# Fitting a nanobody to a helical surface

How does a binder grip a surface whose side chains are partly small, partly greasy and partly charged? The target, a polymerase beta nucleotidyltransferase domain-containing protein from Chloroflexota, poses this problem. Its mostly helical site mixes alanines and leucines with arginines and aspartates, and covering the nonpolar groups risks stripping water from the charged ones.

Target: MPTIAPEALAHYRATARRHAKEREQALVAYRERAWAVAKAATTLLKATYGVERVVLFGSLARNESCFPHSDVDLVAWGLPEHLHYRVVAQLLDLDTSIAIDLLRGEELSERLQRRIAAEGVEL

Starting nanobody: DVQLQASGGGSVQAGGSLRLSCVASQNISVNNAMGWYRQVPGSQRERVALIIADVILYAGSVEGRFTISRDNAKNSIYLQMNNLKPEDSAVYYCRALLIEDYWGQGTQVTVSS

A model of the two together, with the target as the first chain:
């Protein structure tokens, strides 16, 4: 059954390509926002909380294709344990569309320490 | 104790411009975050713009139209709002993020069609 005219098929394909391009551009934009949020978080941690060192790890650090809603994974050294809850609350308010996972470097397992050494990005 | 005073709101037609100001009662380091948030009744407060040292974040809905700036000599931050749209109508609050959070009382922005 030849149910689709050539012009209609061409229009459908052009629309599909446009939507795929829009999705790809949205992923790039998310990655750029996530990097900006990671840098803002690092400045807050160092300047306000006296953190000595921050490393980004996970999918953002590995330069993988990030799905929307991927976390920004950070580890910080020099953050007192009793302030962790407060700073996490402030970080979550930087951009409500981007979740931040913050670990204290002093509490990392050996396995996670090796992963961060292999893929981490110093901020 | 830090006090923040926001001003510069008002009524404007769509396409217009406004400049908000926020003055802190004391000096706040450029390495401490300051920013602008807005709230429409019945909604959560939304981050509009934030500045920490040389890092600036904008909400996607205002990027290219709004510009945050900081003048530490005057203990102030500003929000230049260009090409305003009715959906920008809200109460705008300034915030300082030290270990404690400090908020101004807000300034109303109303954009009519």
């Amino acid at each position: 059954m030849p149910t689709i005219a050539p012009e209609a098929l061409a229009h459908y394909r052009a629309t599909a390509r446009r939507h795929a391009k829009e999705r790809e551009q949205a992923l790039v934009a998310y990655r750029e926002r996530a990097w900006a949020v990671a840098k803002a978080a690092t400045t807050l941690l160092k300047a306000t909380y006296g953190v000595e060192r921050v490393v980004l790890f996970g999918s953002l650090a590995r330069n993988e294709s990030c799905f929307p809603h991927s976390d920004v994974d950070l580890v910080a050294w020099g953050l007192p344990e009793h302030l962790h809850y407060r700073v996490v609350a402030q970080l979550l308010d930087l951009d409500t569309s981007i979740a931040i996972d913050l670990l204290r470097g002093e509490e990392l397992s050996e396995r996670l320490q090796r992963r961060i050494a292999a893929e981490g990005v110093e901020l | 104790d830090v006090q923040l005073q926001a001003s510069g709101g008002g009524s404007v037609q769509a396409g217009g411009s406004l400049r908000l100001s926020c003055v802190a009662s004391q000096n706040i380091s450029v390495n401490n975050a300051m920013g602008w948030y807005r709230q429409v009744p019945g909604s959560q407060r939304e981050r509009v713009a934030l500045i920490i040292a040389d890092v600036i974040l904008y909400a996607g809905s205002v990027e290219g139209r709004f510009t945050i700036s900081r003048d530490n000599a005057k203990n102030s931050i500003y929000l230049q709002m260009n090409n305003l749209k009715p959906e920008d109508s809200a109460v705008y609050y300034c915030r300082a993020l030290l270990i404690e959070d400090y908020w101004g009382q807000g300034t109303q922005v109303t954009v009519s069609s």

Numbering runs sequentially along each chain, without an antibody scheme. Every structure here, and every verdict on binding, comes from computation rather than experiment. Each trial modifies the best design so far and is compared with it.

## Trial 1: I99D

Q: Binder Ile99, in CDR3, rests against target Tyr49. What does aspartate do here?

A: The predicted effect is negative. Asp99 only grazes target Arg86, and binder Leu98 and Asp101 lose their hydrogen bonds to target Gln90. Despite new packing elsewhere, a short, charged side chain seems a poor replacement beside the aromatic ring.

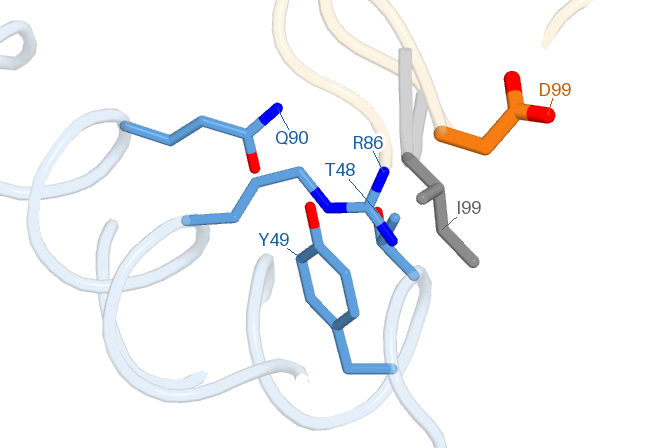
I99D near target Thr48, Tyr49, Arg86 and Gln90, with the old side chain gray, the new one orange and target residues blue. Dashes in these pictures mark polar contacts in a single prediction; some don't hold up in repeat predictions, and the text doesn't count them.

## Trial 2: I52L

Q: In CDR2, binder Ile52 lies against target Ala40, Thr43 and Leu44. Can its isomer leucine stand in?

A: By the model, this variant is less likely to bind. Leucine touches the same residues, so the contacts leave the result unexplained; the position of the branch may matter.

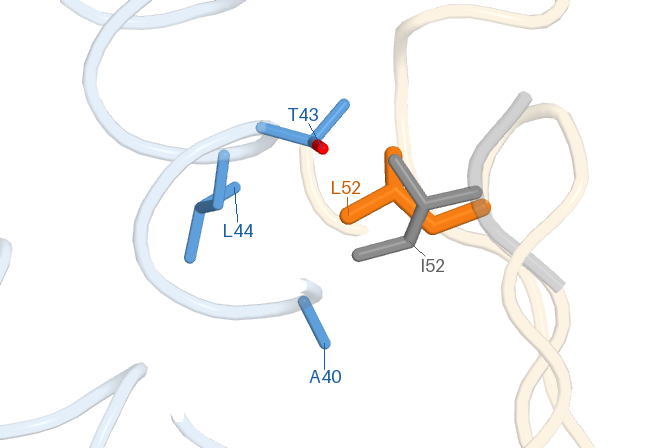
I52L beside target Ala40, Thr43 and Leu44.

## Trial 3: N31V, I52E, E100W

Q: Binder Asn31, in CDR1, touches target Ala47, Ile52 covers its helical patch, and Glu100, in CDR3, skims target Arg86 and Gln90. What if all three change?

A: The combination is predicted to be strongly deleterious, and no reliable complex emerges. Burying glutamate at 52 could be costly, but no substitution is isolated.

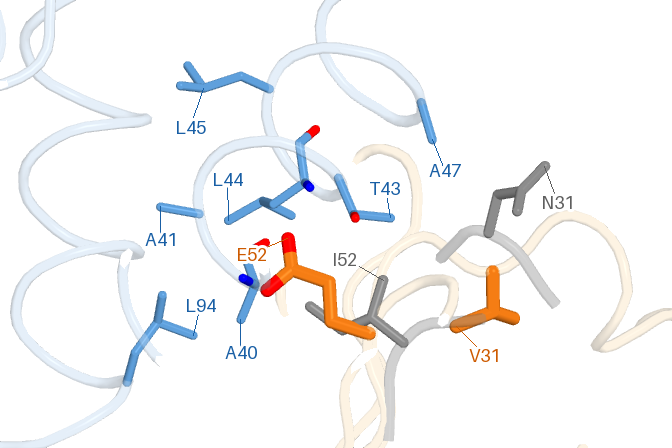
I52E and N31V laid onto the earlier design's pose, near target Ala40, Thr43, Leu44 and Ala47.

## Trial 4: L57W

Q: Binder Leu57, in CDR2, meets target Ala36 and Ala40. How does tryptophan fare against these small residues?

A: The predicted effect is strongly negative, and the model cannot place the binder with confidence. Alanines let a partner approach the helix closely, perhaps leaving too little room for a double ring.

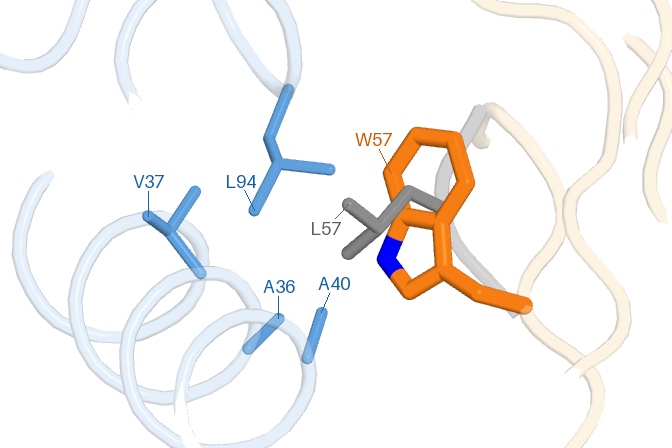
L57W beside target Ala36, Val37, Ala40 and Leu94.

## Trial 5: N32D, L57F, R95N

Q: Binder Asn32, in CDR1, hydrogen-bonds to target Thr48, Leu57 meets the alanines, and Arg95, in CDR3, pairs with target Asp93. What follows from replacing them together?

A: This design is less likely to bind, by the model. Phe57 finds room against target Val37, Ala40, Leu94 and Asp95, but Asp32 and Asn95 hold no lasting contact. Binder Arg47 also loses its salt bridge to target Asp95. The lost polar links may outweigh the added packing.

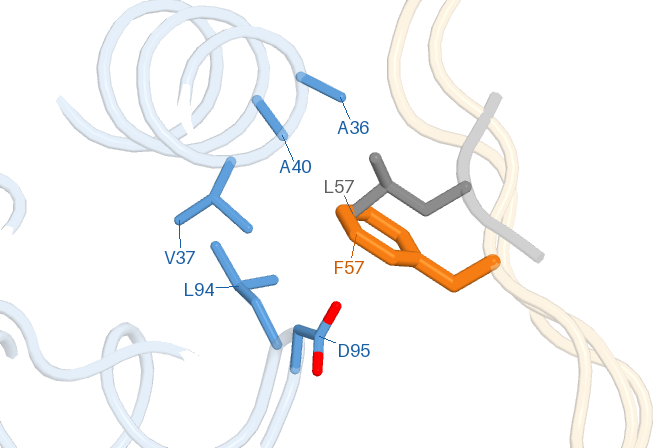
L57F among target Ala36, Val37, Ala40, Leu94 and Asp95.

## Trial 6: L97D

Q: Binder Leu97, in CDR3, only brushes target Leu44 and Thr48. Does such a light contact leave room for aspartate?

A: The substitution is predicted to be highly deleterious, leaving no trustworthy pose. A carboxylate probably pays heavily for shedding water in these largely nonpolar surroundings.

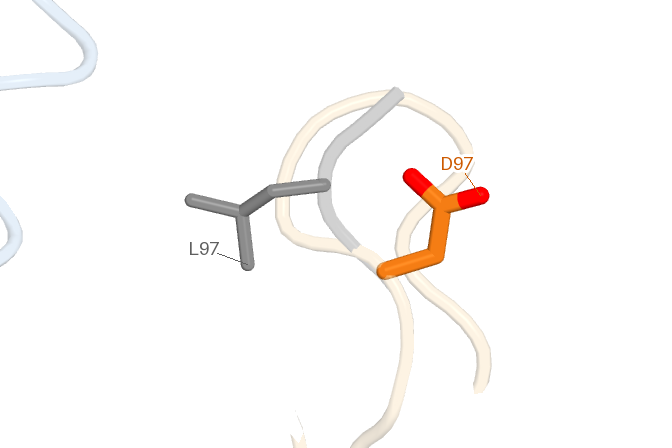
L97D, with no target residue close enough to be drawn.

## Trial 7: L97M

Q: What about methionine in place of that same lightly engaged leucine?

A: The predicted effect is positive, and L97M joins the best design so far. Met97 settles against target Gln90, while binder Leu50 and Leu57 gain contact with target Leu94. A flexible, unbranched chain may let the surfaces fit together better while keeping the position nonpolar.

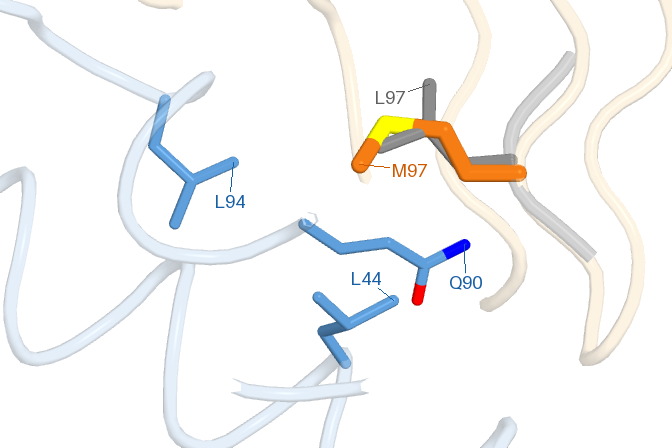
L97M near target Leu44, Gln90 and Leu94.

## Trial 8: I52N

Q: Can asparagine, of roughly similar size, replace binder Ile52 against target Ala40, Thr43 and Leu44?

A: The model finds binding far less likely and offers no dependable pose. Taken with the leucine result, this suggests that the patch selects for both nonpolar character and shape.

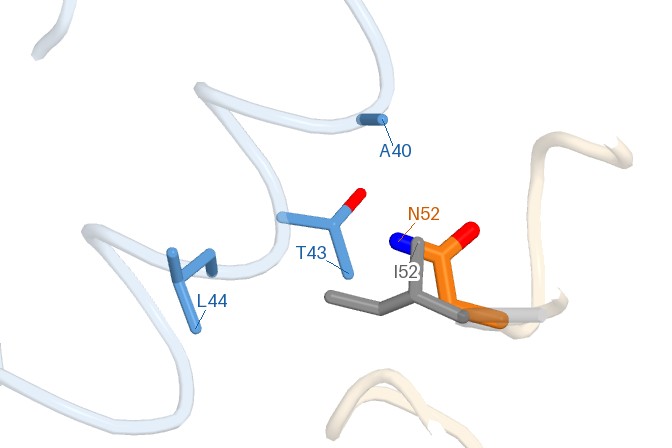
I52N beside target Ala40, Thr43 and Leu44.

## Trial 9: R95A

Q: Binder Arg95 forms a salt bridge with target Asp93. What happens when it shrinks to alanine?

A: The predicted effect is large and negative. Ala95 makes no stable contact, and binder Leu50 leaves target Leu94. In this design, arginine may help seat the neighbouring packing as well as supply a charge.

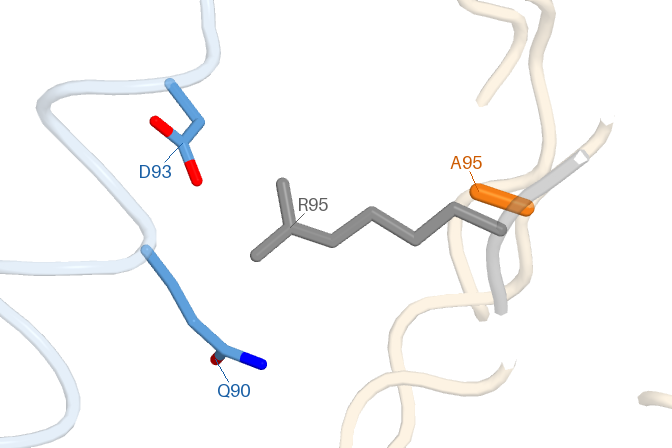
R95A near target Gln90 and Asp93.

## Trial 10: D54E, L57I, L98V

Q: In CDR2, binder Asp54 has no steady partner and Leu57 now touches target Ala36, Val37 and Leu94. In CDR3, the Leu98 backbone bonds to target Gln90. Are three conservative substitutions tolerated?

A: Together they are predicted to be strongly deleterious. Glu54 stays unengaged and Val98 keeps the backbone bond, but Ile57 retains only Val37. That shrunken contact is a plausible cause, though untested alone.

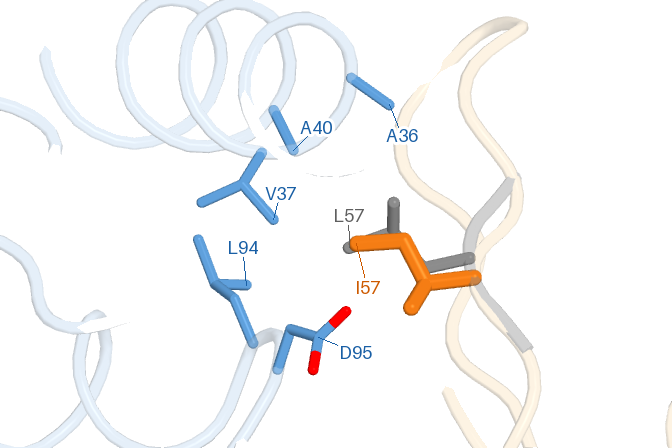
L57I near target Ala36, Val37, Ala40, Leu94 and Asp95.

## Trial 11: N32Q

Q: Binder Asn32 hydrogen-bonds to target Thr48. What does lengthening it by one methylene do?

A: The variant is more likely to bind, by the model, so N32Q is carried forward. Gln32 gives up the bond and merely grazes target Ala47 and Thr48, while binder Val55 gains contact with target Ala36. A small shift in seating may help, but the contacts offer no clear explanation.

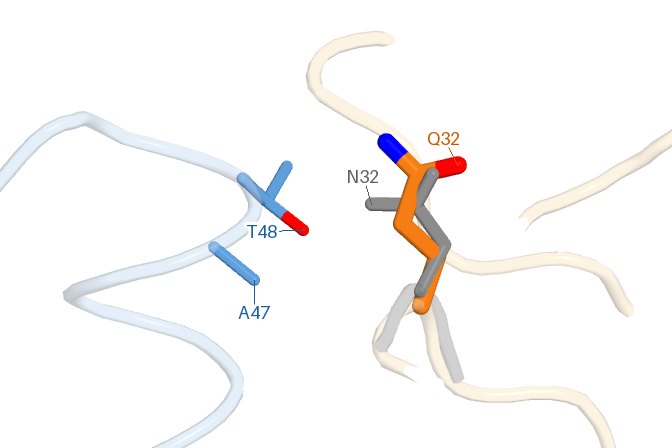
N32Q beside target Ala47 and Thr48.

## Trial 12: Q32H

Q: With binder Gln32 just skimming target Ala47 and Thr48, how does histidine compare?

A: Its predicted effect is negative, although His32 both packs against Thr48 and hydrogen-bonds to it. Asparagine also made that bond and trailed glutamine, so it may offer little over bonding to water.

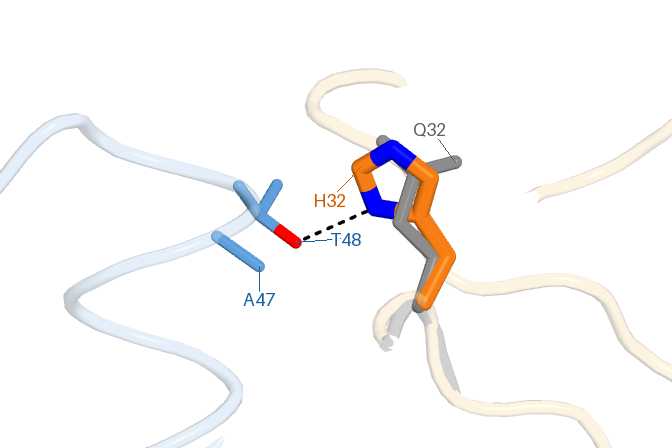
Q32H beside target Ala47 and Thr48.

## Trial 13: I99Q

Q: Binder Ile99 now lies against target Tyr49 and Arg86, and its backbone bonds to Arg86. What does glutamine change?

A: It is predicted to be neutral, and isoleucine stays. Gln99 keeps the backbone bond, packs against target Thr48 and Tyr49, and bonds to the Thr48 backbone. Polarity seems acceptable here when the chain is long enough to reach Tyr49.

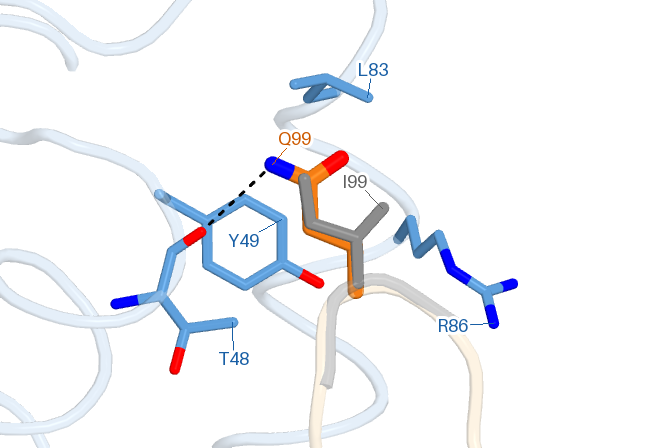
I99Q near target Thr48, Tyr49, Leu83 and Arg86.

## Trial 14: N31D, I99N, D101E

Q: Binder Asn31 now touches target Thr43, Ile99 meets Tyr49 and Arg86, and Asp101, in CDR3, bonds to Gln90. How do these three replacements fare?

A: Binding becomes much less likely, by the model. Asp31 and Glu101 preserve their contacts, but Asn99 keeps only its backbone bond, and binder Glu100 loses a salt bridge to target Arg86. The lost packing recalls Asp99, though the blame cannot be assigned.

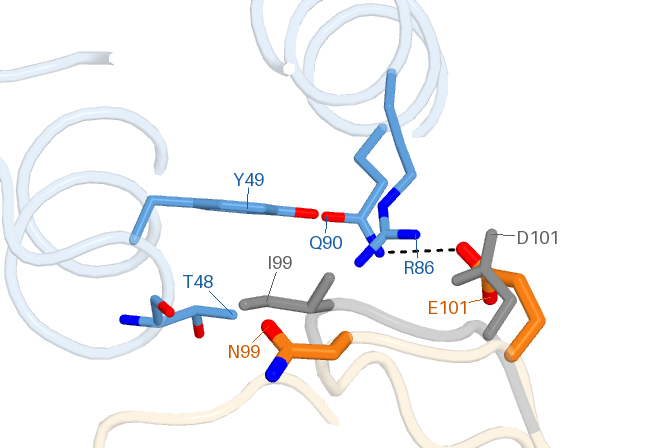
I99N and D101E near target Thr48, Tyr49, Arg86 and Gln90.

## Trial 15: L50G, R95E, I99R

Q: Binder Leu50, in CDR2, touches target Leu94, Arg95 pairs with Asp93, and Ile99 meets Tyr49 and Arg86. What comes of removing a side chain, reversing a charge and adding another?

A: The set is predicted to be beneficial, and all three are carried forward. Gly50 and Glu95 have no steady partners. Arg99 lies against Tyr49, bonds to the backbone of target Thr48 and Tyr49, and keeps the backbone bond to Arg86. Binder Met97 gains target Leu44, while the binder's Tyr58 backbone and framework Glu63 engage target Arg33.

Arginine suits exposed backbone carbonyls, and the binder may also have reseated, but no single substitution can take the credit. The Asp93 salt bridge, whose loss accompanied the setback with R95A, appears dispensable in this combination.

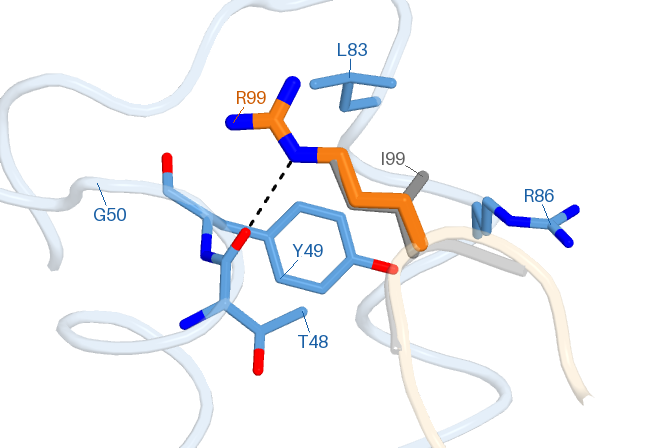
I99R near target Thr48, Tyr49, Gly50, Leu83 and Arg86.

## Trial 16: V30I, G50W, A53G

Q: Binder Val30, in CDR1, and Gly50 have no lasting target contact, while Ala53, in CDR2, brushes target Thr43. What if the first two grow and the third shrinks?

A: The predicted effect is negative. Ile30 stays unengaged and Gly53 still brushes Thr43. Trp50 packs against target Leu94 and bonds to the Asp93 backbone, but binder Ile52 loses Leu44, Met97 loses Leu94, and Arg99 loses its bond to the Tyr49 backbone. The new contacts may displace better ones.

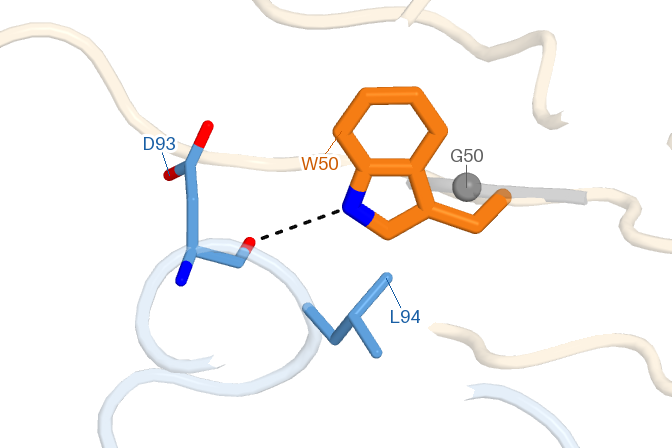
G50W beside target Asp93 and Leu94.

## Trial 17: G50W

Q: What does tryptophan alone do in place of the unengaged binder Gly50?

A: It is predicted to be strongly deleterious. Trp50 makes the same contacts, and Met97 and Arg99 suffer the same losses. The bulky ring probably competes with Met97 for target Leu94, and the accompanying substitutions in trial 16 apparently softened the cost.

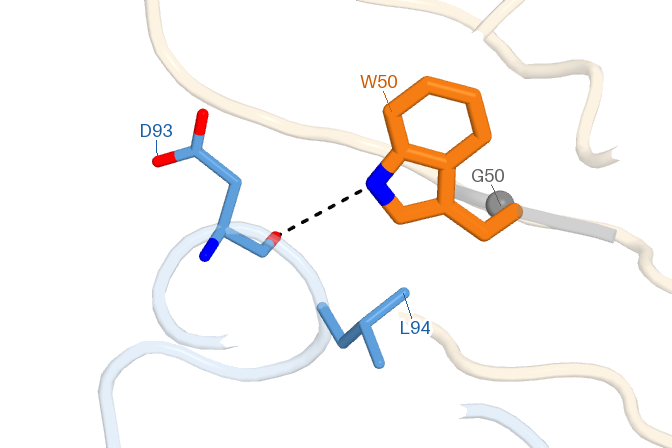
G50W alone, beside target Asp93 and Leu94.

## Trial 18: V30I

Q: Binder Val30 has no steady target partner. Does an extra carbon matter?

A: The substitution is predicted to be neutral, so valine stays. Ile30 likewise makes no stable contact, which probably explains the indifference.

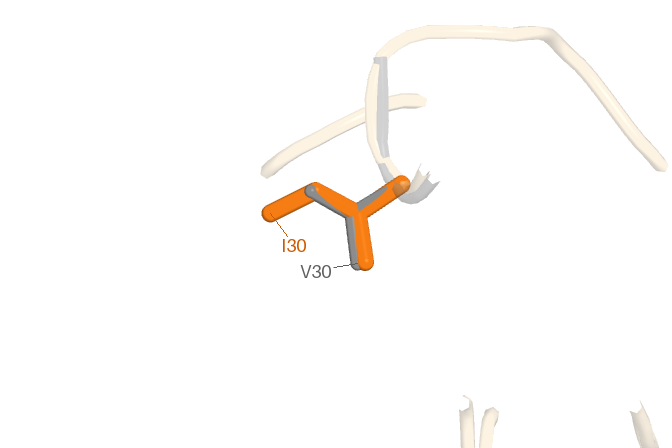
V30I, with no target residue close enough to be drawn.

## What the target wants

The overall best design comes from trial 15 and carries N32Q, L50G, R95E, L97M and I99R. By the model, it is far more likely to bind than the start, and its interface is confidently predicted.

Final nanobody: DVQLQASGGGSVQAGGSLRLSCVASQNISVNQAMGWYRQVPGSQRERVAGIIADVILYAGSVEGRFTISRDNAKNSIYLQMNNLKPEDSAVYYCEAMLREDYWGQGTQVTVSS

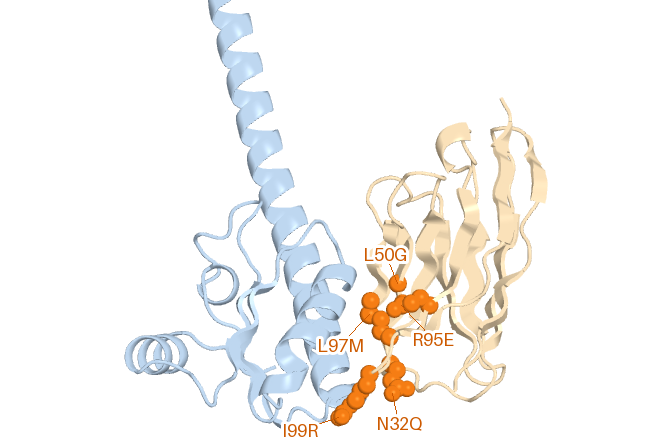
The final complex, with the target pale blue, the binder pale orange and side chains that differ from the start as orange spheres.

The predictions favor a nonpolar centre of well-fitted side chains. Binder Ile52 covers target Ala40, Thr43 and Leu44, with Val55 alongside. Leu57 meets target Val37 and Leu94, and flexible Met97 spans target Leu44, Gln90, Asp93 and Leu94.

Around that centre, they favor a side chain at binder 99 that reaches target Tyr49, with arginine also bonding to the nearby backbone. The binder's Leu98 backbone and Asp101 hold target Gln90, while Asp54 and Glu63 pair with target Lys39 and Arg33. At binder 32, glutamine is preferred to residues that bond to Thr48.

The predictions disfavor leucine or polar residues at binder 52, aspartate at 97, short polar chains at 99 and tryptophan at 50 or 57. They also caution against trimming Arg95 to alanine on its own, since Glu95 is favored only as tested, together with Gly50 and Arg99.